# Redesigning a minibinder against a BTB domain-containing protein

The target is a BTB domain-containing protein from Atheliaceae; the sequence shown may be one domain of it.

Target sequence: MASQSQAMSRHPLYYLPSVTFAVEDVLFQVPRYKLEAHSKVFRDLFTLPVGEGLSAEGSGDDNPIKLESIKSADFEIFLGYLYPMSKLTPQGHEEWISVLKLSTMWDFVGIQRRALREVSATLESKTPLELIALANEYKVPRWLLDAYSALVKQREVLGQQEIDALGLETAFRLLQIREGTYRCAARASYGNGRNFSGLENTIVHVFYQQLKDAGFCGSEDEVPEEISLLDE

Starting binder, 83 residues: MKRIKKILKAMWKERLYFGRQFNEALELFKKAKKYKKEGNYEEALKTFKELVQLGKDYLSMGGDIEIDEEEAEKIIKEFFEDN

Predicted starting complex, target first:
Amino acid sequence: MASQSQAMSRHPLYYLPSVTFAVEDVLFQVPRYKLEAHSKVFRDLFTLPVGEGLSAEGSGDDNPIKLESIKSADFEIFLGYLYPMSKLTPQGHEEWISVLKLSTMWDFVGIQRRALREVSATLESKTPLELIALANEYKVPRWLLDAYSALVKQREVLGQQEIDALGLETAFRLLQIREGTYRCAARASYGNGRNFSGLENTIVHVFYQQLKDAGFCGSEDEVPEEISLLDE
Amino acid sequence: MKRIKKILKAMWKERLYFGRQFNEALELFKKAKKYKKEGNYEEALKTFKELVQLGKDYLSMGGDIEIDEEEAEKIIKEFFEDN
Repeated sequence: MASQSQAMSRHPLYYLPSVTFAVEDVLFQVPRYKLEAHSKVFRDLFTLPVGEGLSAEGSGDDNPIKLESIKSADFEIFLGYLYPMSKLTPQGHEEWISVLKLSTMWDFVGIQRRALREVSATLESKTPLELIALANEYKVPRWLLDAYSALVKQREVLGQQEIDALGLETAFRLLQIREGTYRCAARASYGNGRNFSGLENTIVHVFYQQLKDAGFCGSEDEVPEEISLLDE
Repeated sequence: MKRIKKILKAMWKERLYFGRQFNEALELFKKAKKYKKEGNYEEALKTFKELVQLGKDYLSMGGDIEIDEEEAEKIIKEFFEDN
């Protein structure tokens, strides 16, 4: 018995443990390695201890990891991105939004970055109010910042419909910022009516809570000293 | 430490969305430097390897690894050769 266990070993690269998911009425079985390589959530999940006499969740069809409230078609697109076994590539706003949602849920930071770029490229035609709604729904604080910036920069003063949608407090703060862009221009030789210097920092300061509610969790306005001197 | 600082600066530039990841990376960097200064090279190495893993996660936009083992070793070597 001991000699047989000594005669067999697992190859360090080409022994690929798998995991089984249940999504709606569909079973998916995939290798674990890209889930572990790119997601902190799945790295943590796969290191959990298993109780005595129990099999790990996801060990097979009879004990899958159940993914509730996720469409099997969306999961298929996501897995196709990780494990390109077919030519399934996310296409258009809706599919990339689904990738952004799932990558955010499971902390696939690199995939979040890609999905954010692809979705953002589809949003140039959205109104600032539509962008605010998307930012809050999908927890993308960058879009919220861009929407507020657009409302500050637009030529037209906020109309009644915008004020009603934003709420009085948000509209008032935007109007105060807008007024400031004219006052700073009067002092500066840039003089073409408006000055937007430091606008992003102003918006982050004024709308800090709204940005936090949309997923912002940093607080630094300046490059930290620890990393600011790249070439010393 | 030139390479790791470039990665950290890239993360800082996207801090509005990835601020949690940047804050964790910055704390690991500070902690690794503290251990190295104290002469605790075992913990410095362990901590800095965690930072390199965060960098790998951040740079893997296509789901592919963008820092291979050779580059990771160069980044680690740079850290320990610097004051």

The structures and the judgments of binding below are all computed predictions, and no experiment stands behind them.

## 1. M61N

The first change, M61N, fell in the loop after the binder's third helix. M61 lay against the target's G110, R113, R114 and R117, and its backbone hydrogen-bonded to Y81. Asparagine is shorter and polar, so the swap gave up a flexible, greasy side chain.

Predicted binding was about the same, and the working design stayed as it was. N61 only grazed Y81, G110 and R114. Elsewhere, the binder's R15 picked up a contact with S219 and S60 one with H38. These small gains may have offset what was lost at position 61.

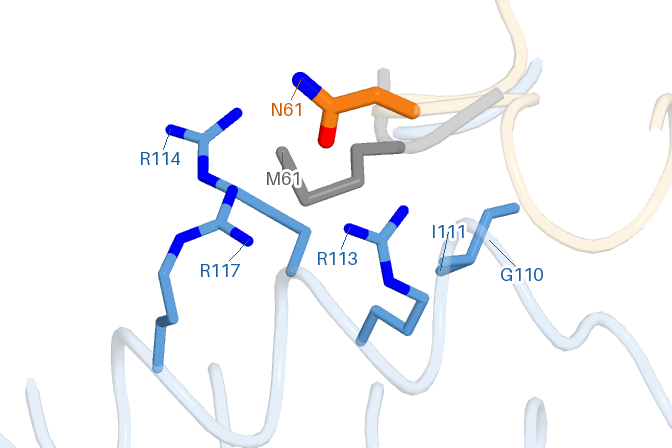
Close-up of M61N, with the old side chain in gray, the new one in orange, and the target's G110, I111, R113, R114 and R117 in blue. Throughout, dashed lines are the polar contacts of just the one model drawn; the text follows the consensus of the predictions, so the two can differ.

## 2. Y17F

This round changed one residue near the end of helix 1: Y17F. The tyrosine rested against the target's V140. Phenylalanine keeps the aromatic ring and drops only the hydroxyl.

The change was predicted to strengthen binding, so F17 entered the working design. F17 kept the contact with V140 and also reached R142. A likely reason is that a purely nonpolar ring suits the valine, while its flat face can still sit comfortably against an arginine.

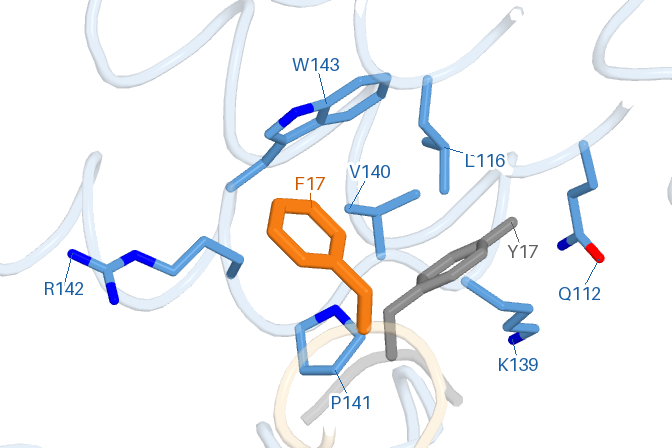
Close-up of Y17F, with the target's Q112, L116, K139, V140, P141, R142 and W143.

## 3. N23S

N23S was a change in helix 2. In the working design, N23 made only slight contact with the target's C217. Serine is smaller but still polar.

The modelled binding hardly moved, and N23 was kept. S23 had no lasting contact with the target, while the binder's F17 gained one with L116. Since N23 was contributing little to begin with, there was probably not much to lose by shortening it.

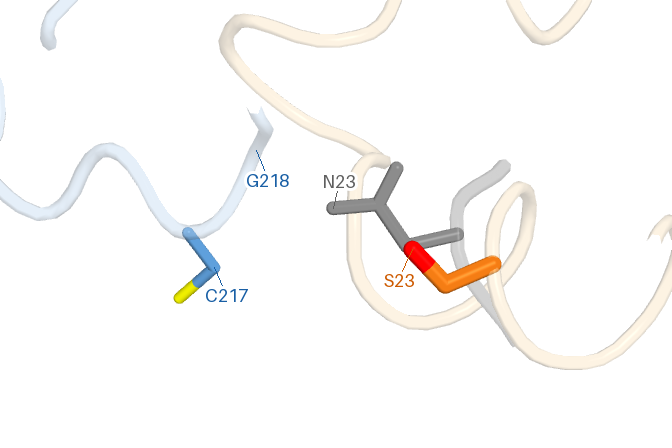
Close-up of N23S, with the target's C217 and G218.

## 4. F17Y and F18M

Two neighboring residues changed together. F17Y put the original tyrosine back at the end of helix 1, where F17 had been touching V140 and R142. F18M replaced a second aromatic residue, in the loop between helices 1 and 2, which lay against V109, Q112, R113 and L116.

The pair was predicted to bind more tightly than the working design, and both changes were carried forward. Y17 now rested on R142 alone. M18 held on to Q112, R113 and L116 but let go of V109. Elsewhere, the binder's K2 reached E232 and E14 packed against R113. Methionine is flexible and nonpolar, which may suit this mixed surface. Still, the round did not separate the two changes, so neither can claim the gain.

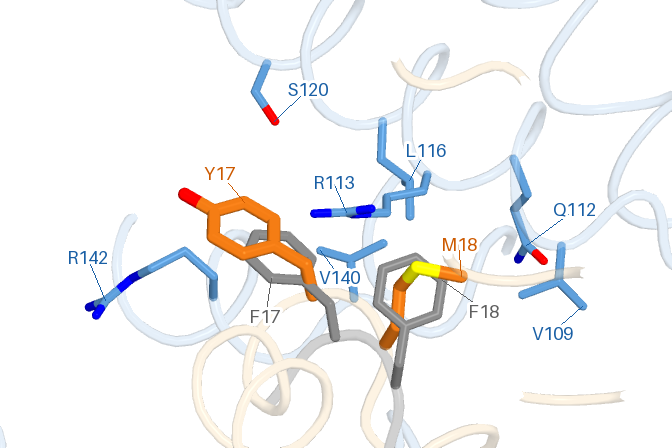
Close-up of F17Y and F18M, with the target's V109, Q112, R113, L116, S120, V140 and R142.

## 5. L54Y and Y58D

Both changes were in helix 3. L54 only brushed the target's V109, and L54Y offered a larger, aromatic side chain there. Y58 packed on V109 and R113, and its backbone hydrogen-bonded to R113. Y58D replaced that ring with a short acid, which could pair with the arginine's positive charge.

The pair was predicted to weaken binding by a large margin, and the working design was left alone. On paper the new contacts looked respectable: Y54 packed on V109, and D58 formed a salt bridge with R113 while still touching V109. However, the backbone hydrogen bond at position 58 was gone, and the binder's E24 now sat near D107, acid beside acid. The loss of the ring at 58 may have mattered too, but the two changes were not tested apart.

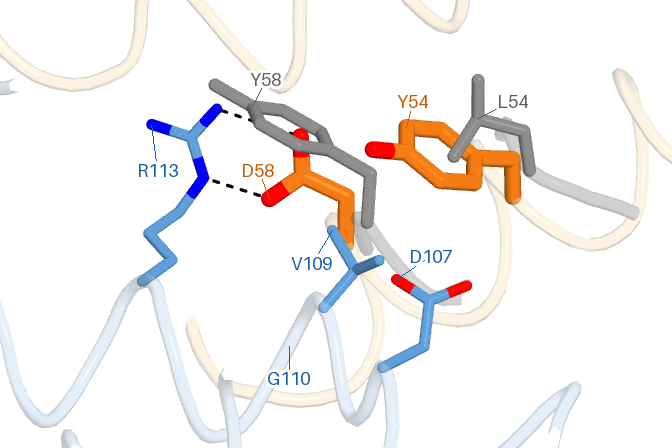
Close-up of L54Y and Y58D, with the target's D107, V109, G110 and R113.

## 6. Y17H and Y58P

Here Y17H altered the end of helix 1, where the tyrosine lay against R142. Y58P altered helix 3, where the tyrosine packed on V109 and R113 and its backbone hydrogen-bonded to R113. Histidine is a smaller, more polar ring; proline has no backbone N–H and fits poorly inside most helices.

Predicted binding was far weaker, and neither change was kept. The model could not place H17 or P58 reliably, so there are no new contacts to interpret. Proline's habit of disturbing helices is a plausible cause, although the histidine may have contributed.

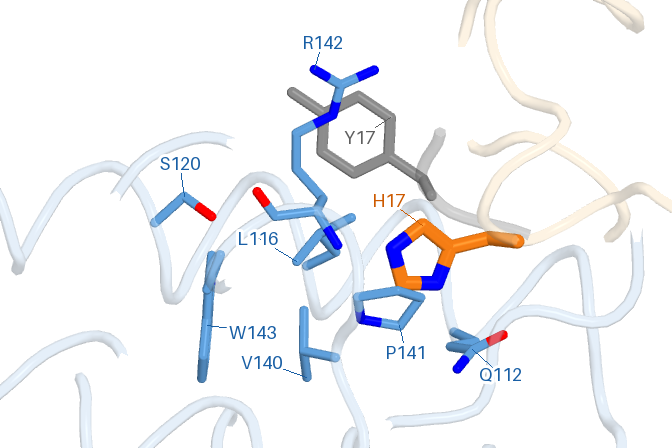
Close-up of Y17H, with the target's Q112, L116, S120, V140, P141, R142 and W143.

## 7. K9I

K9I swapped a charged residue in helix 1 for a branched, greasy one. K9 had made only light contact with V223 and I227 of the target, both nonpolar.

The result was a predicted tie, and K9 remained. I9 did pack on I227, as its chemistry would suggest, but the binder's W12 and F29 both lost their contacts with that same isoleucine. M1 gained L230, and K5 shifted among neighboring residues. The new contact seems to have replaced old ones rather than added to them.

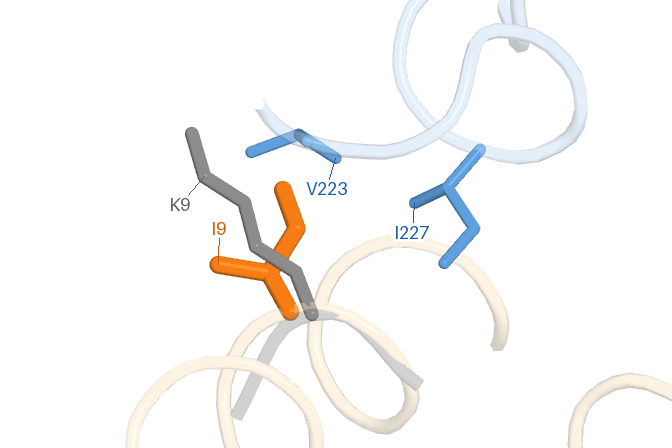
Close-up of K9I, with the target's V223 and I227.

## 8. R20F

Near the start of helix 2, R20F exchanged a long, positively charged side chain for an aromatic one. R20 had been lying against the target's K139, which is also positively charged.

This change was predicted to strengthen binding, and F20 joined the working design. F20 kept its contact with K139 and added D213, A214 and G215. The likely benefit is twofold: two positive charges no longer sit side by side, and a broad nonpolar ring covers more of the surface.

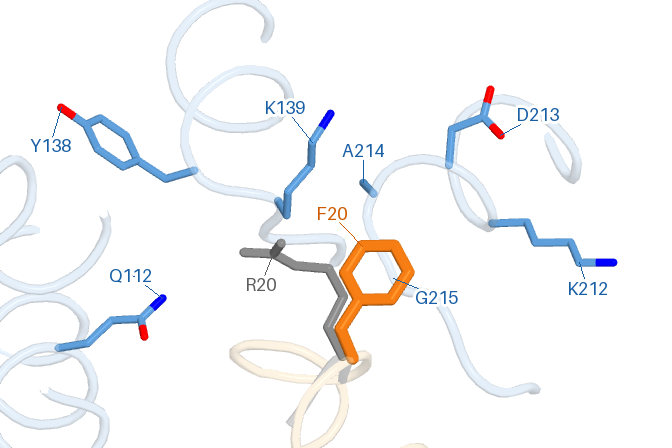
Close-up of R20F, with the target's Q112, Y138, K139, K212, D213, A214 and G215.

## 9. D82S

D82S lay in the loop at the binder's C-terminal end. D82 sat close to the target's E232, two negative charges near each other. Serine is neutral.

Taking the charge away left the predicted binding essentially level, and D82 stayed. S82 made no lasting contact with the target. The repulsion was probably weak in this loop, and serine put nothing useful in its place.

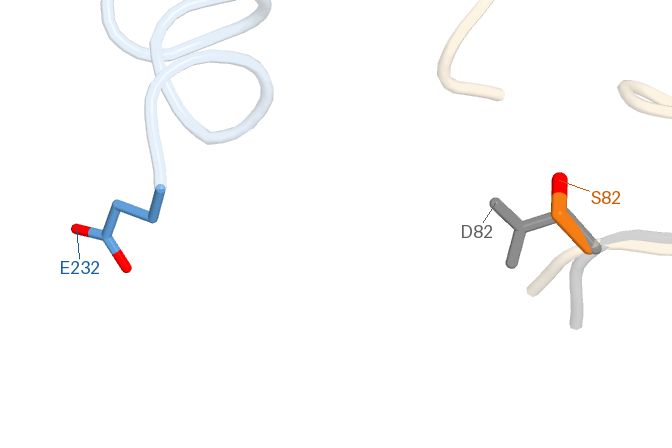
Close-up of D82S, with the target's E232.

## 10. K5L and F29Y

K5L changed a lysine in helix 1 that touched I227 and L229, formed a salt bridge with E232, and used its side chain to hydrogen-bond to the backbone of S228. F29Y added a hydroxyl to a phenylalanine in helix 2 that packed on I227.

Together they came out about even in the prediction, and the working design did not change. L5 gave up the polar links and settled on L230; Y29 moved from I227 to E226. The binder's W12 and R15 both gained contacts with G218. Greasy contact may have made up for the lost charge pairing, but a pair of changes can also hide opposite effects.

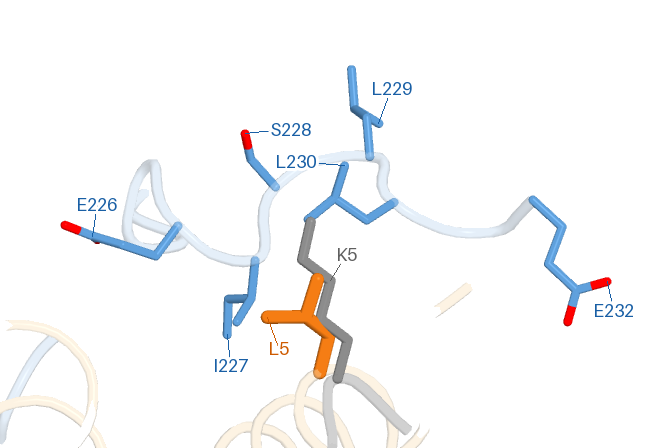
Close-up of K5L, with the target's E226, I227, S228, L229, L230 and E232.

## 11. E14D and Y17K

Both changes were in helix 1. E14 packed on R113 and formed salt bridges with R113 and R117; E14D kept the charge on a shorter side chain. Y17 packed on V140 and R142, and Y17K replaced its ring with a flexible positive charge.

The pair was expected to bind much more weakly, and it was dropped. D14 only just met R113, with both salt bridges gone, and K17 was left with faint contact to V140 and R142. The shorter acid probably could not reach the arginines, and a lysine is a poor neighbor for R142. The round cannot say which change cost more.

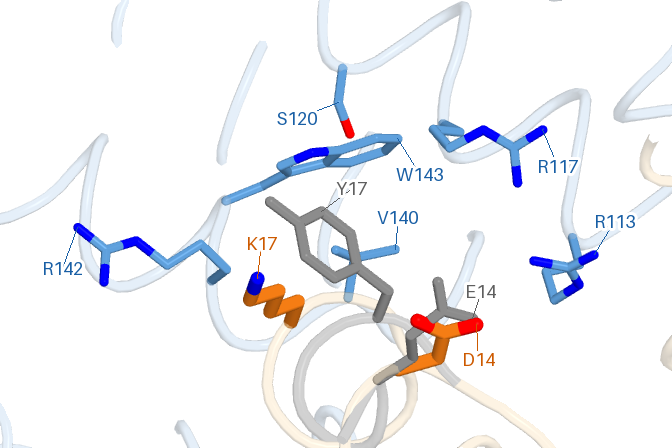
Close-up of E14D and Y17K, with the target's R113, R117, S120, V140, R142 and W143.

## 12. K9R and Y58W

K9R kept the positive charge at a helix 1 position that lightly touched V223 and I227. Y58W traded one aromatic residue for a larger one in helix 3, where Y58 packed on V109 and R113 and its backbone hydrogen-bonded to R113.

No real difference in binding was predicted, and the working design held. R9 packed on I227 and L229. W58 retained every contact the tyrosine had made, including the backbone hydrogen bond, which probably explains why the swap was tolerated.

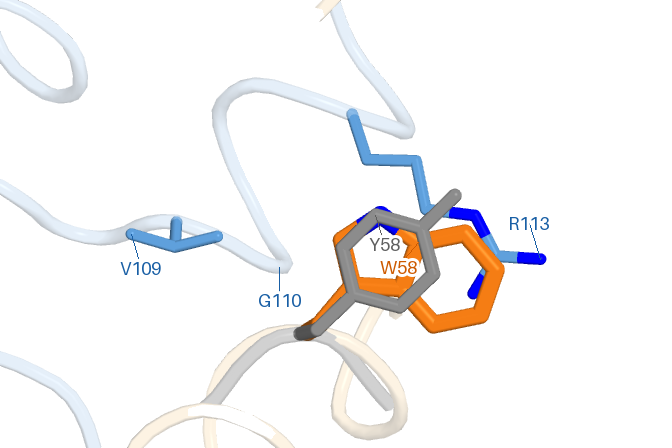
Close-up of Y58W, with the target's V109, G110 and R113.

## 13. L59P

L59P was a single change near the end of helix 3. L59 had only slight contact with the target's R113.

It was predicted to weaken binding severely, and L59 was retained. P59 still lightly touched R113, and G110 as well, so the contacts do not account for the drop. The likelier cause lies within the binder: proline tends to disrupt a helix, and this one carries several interface residues.

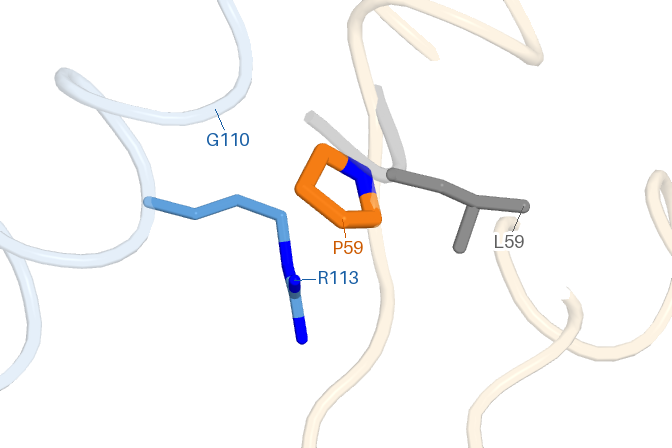
Close-up of L59P, with the target's G110 and R113.

## 14. K5E and D64W

K5E reversed the charge at a helix 1 position that touched I227 and L229, formed a salt bridge with E232 and hydrogen-bonded through its side chain to the backbone of S228. D64W replaced an acid in the loop after helix 3, where D64 formed a salt bridge with R113.

Despite two such drastic swaps, the predicted binding was much the same, and neither was adopted. E5 packed on L230, and W64 made only slight contact with H38. Both original salt bridges were lost, but the binder's K9 formed a new one with D231, and R15 hydrogen-bonded to the backbone of G218. Those gains may have balanced the losses.

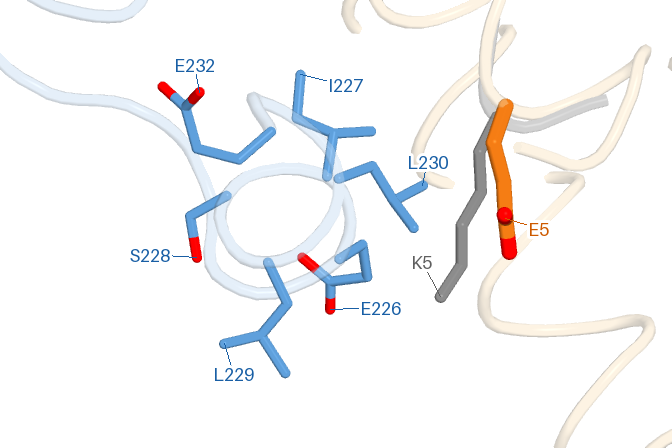
Close-up of K5E, with the target's E226, I227, S228, L229, L230 and E232.

## 15. R15W

R15W put a bulky aromatic residue in helix 1 in place of an arginine whose side chain hydrogen-bonded to the backbone of E220.

The change was predicted to bind far more weakly, and R15 was kept. W15 packed on Q112 and R113, but the hydrogen bond to E220 disappeared. The binder's L16 lost its packing and backbone hydrogen bond with R142, and W12 lost D221. The tryptophan's bulk probably disturbed its neighbors, costing more than its own new contacts returned.

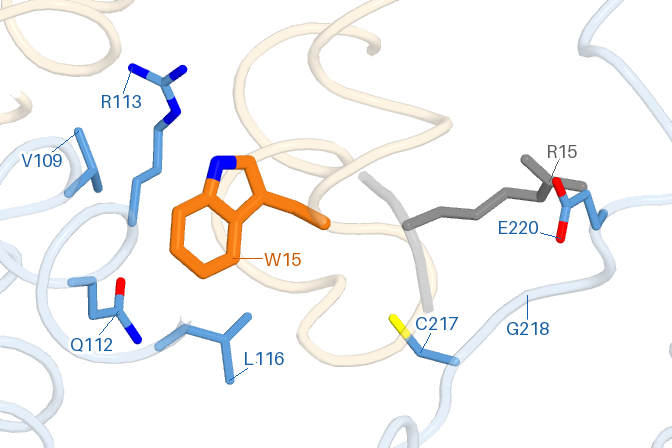
Close-up of R15W, with the target's V109, Q112, R113, L116, C217, G218 and E220.

## The final design

The best design was the one that stood after round 8. It differs from the starting binder by F18M and R20F, since position 17 ended as the tyrosine it began with. It is predicted to bind far more tightly than the start.

Final binder: MKRIKKILKAMWKERLYMGFQFNEALELFKKAKKYKKEGNYEEALKTFKELVQLGKDYLSMGGDIEIDEEEAEKIIKEFFEDN

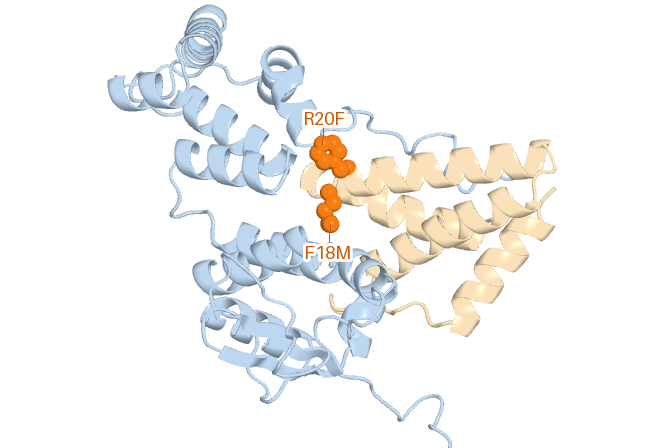
The whole final complex, with the target in pale blue, the binder in pale orange, and the side chains that differ from the start as orange spheres.

## What this target wants from a binder

The predictions favor a nonpolar or aromatic side chain at position 20, beside K139 and the D213–G215 stretch; R20F is the clearest single gain. Position 18 appears to suit methionine against Q112, R113 and L116, though F18M was only seen together with F17Y.

At position 17, near V140 and R142, an aromatic ring looks best. Phenylalanine helped on its own, and tyrosine served well beside M18. Histidine and lysine appeared only in pairs that fared badly, so their share of the blame is uncertain. Position 58 tells a similar story: tyrosine and tryptophan both kept the contacts with V109 and R113, while aspartate and proline each came in a losing pair.

The target's arginines, R113 and R117, favor an acid long enough to reach them, and E14 fills that role; the case against aspartate there is suggestive, not isolated. R15 is best left as arginine, linked to the backbone of E220, because tryptophan alone was predicted to be very costly. Proline should be avoided at position 59, and probably throughout helix 3.

Other positions look forgiving. Changes at 9, 23, 61 and 82 made little predicted difference, as did the pairs that altered position 5. They are reasonable places to adjust other properties, but less promising places to look for tighter binding.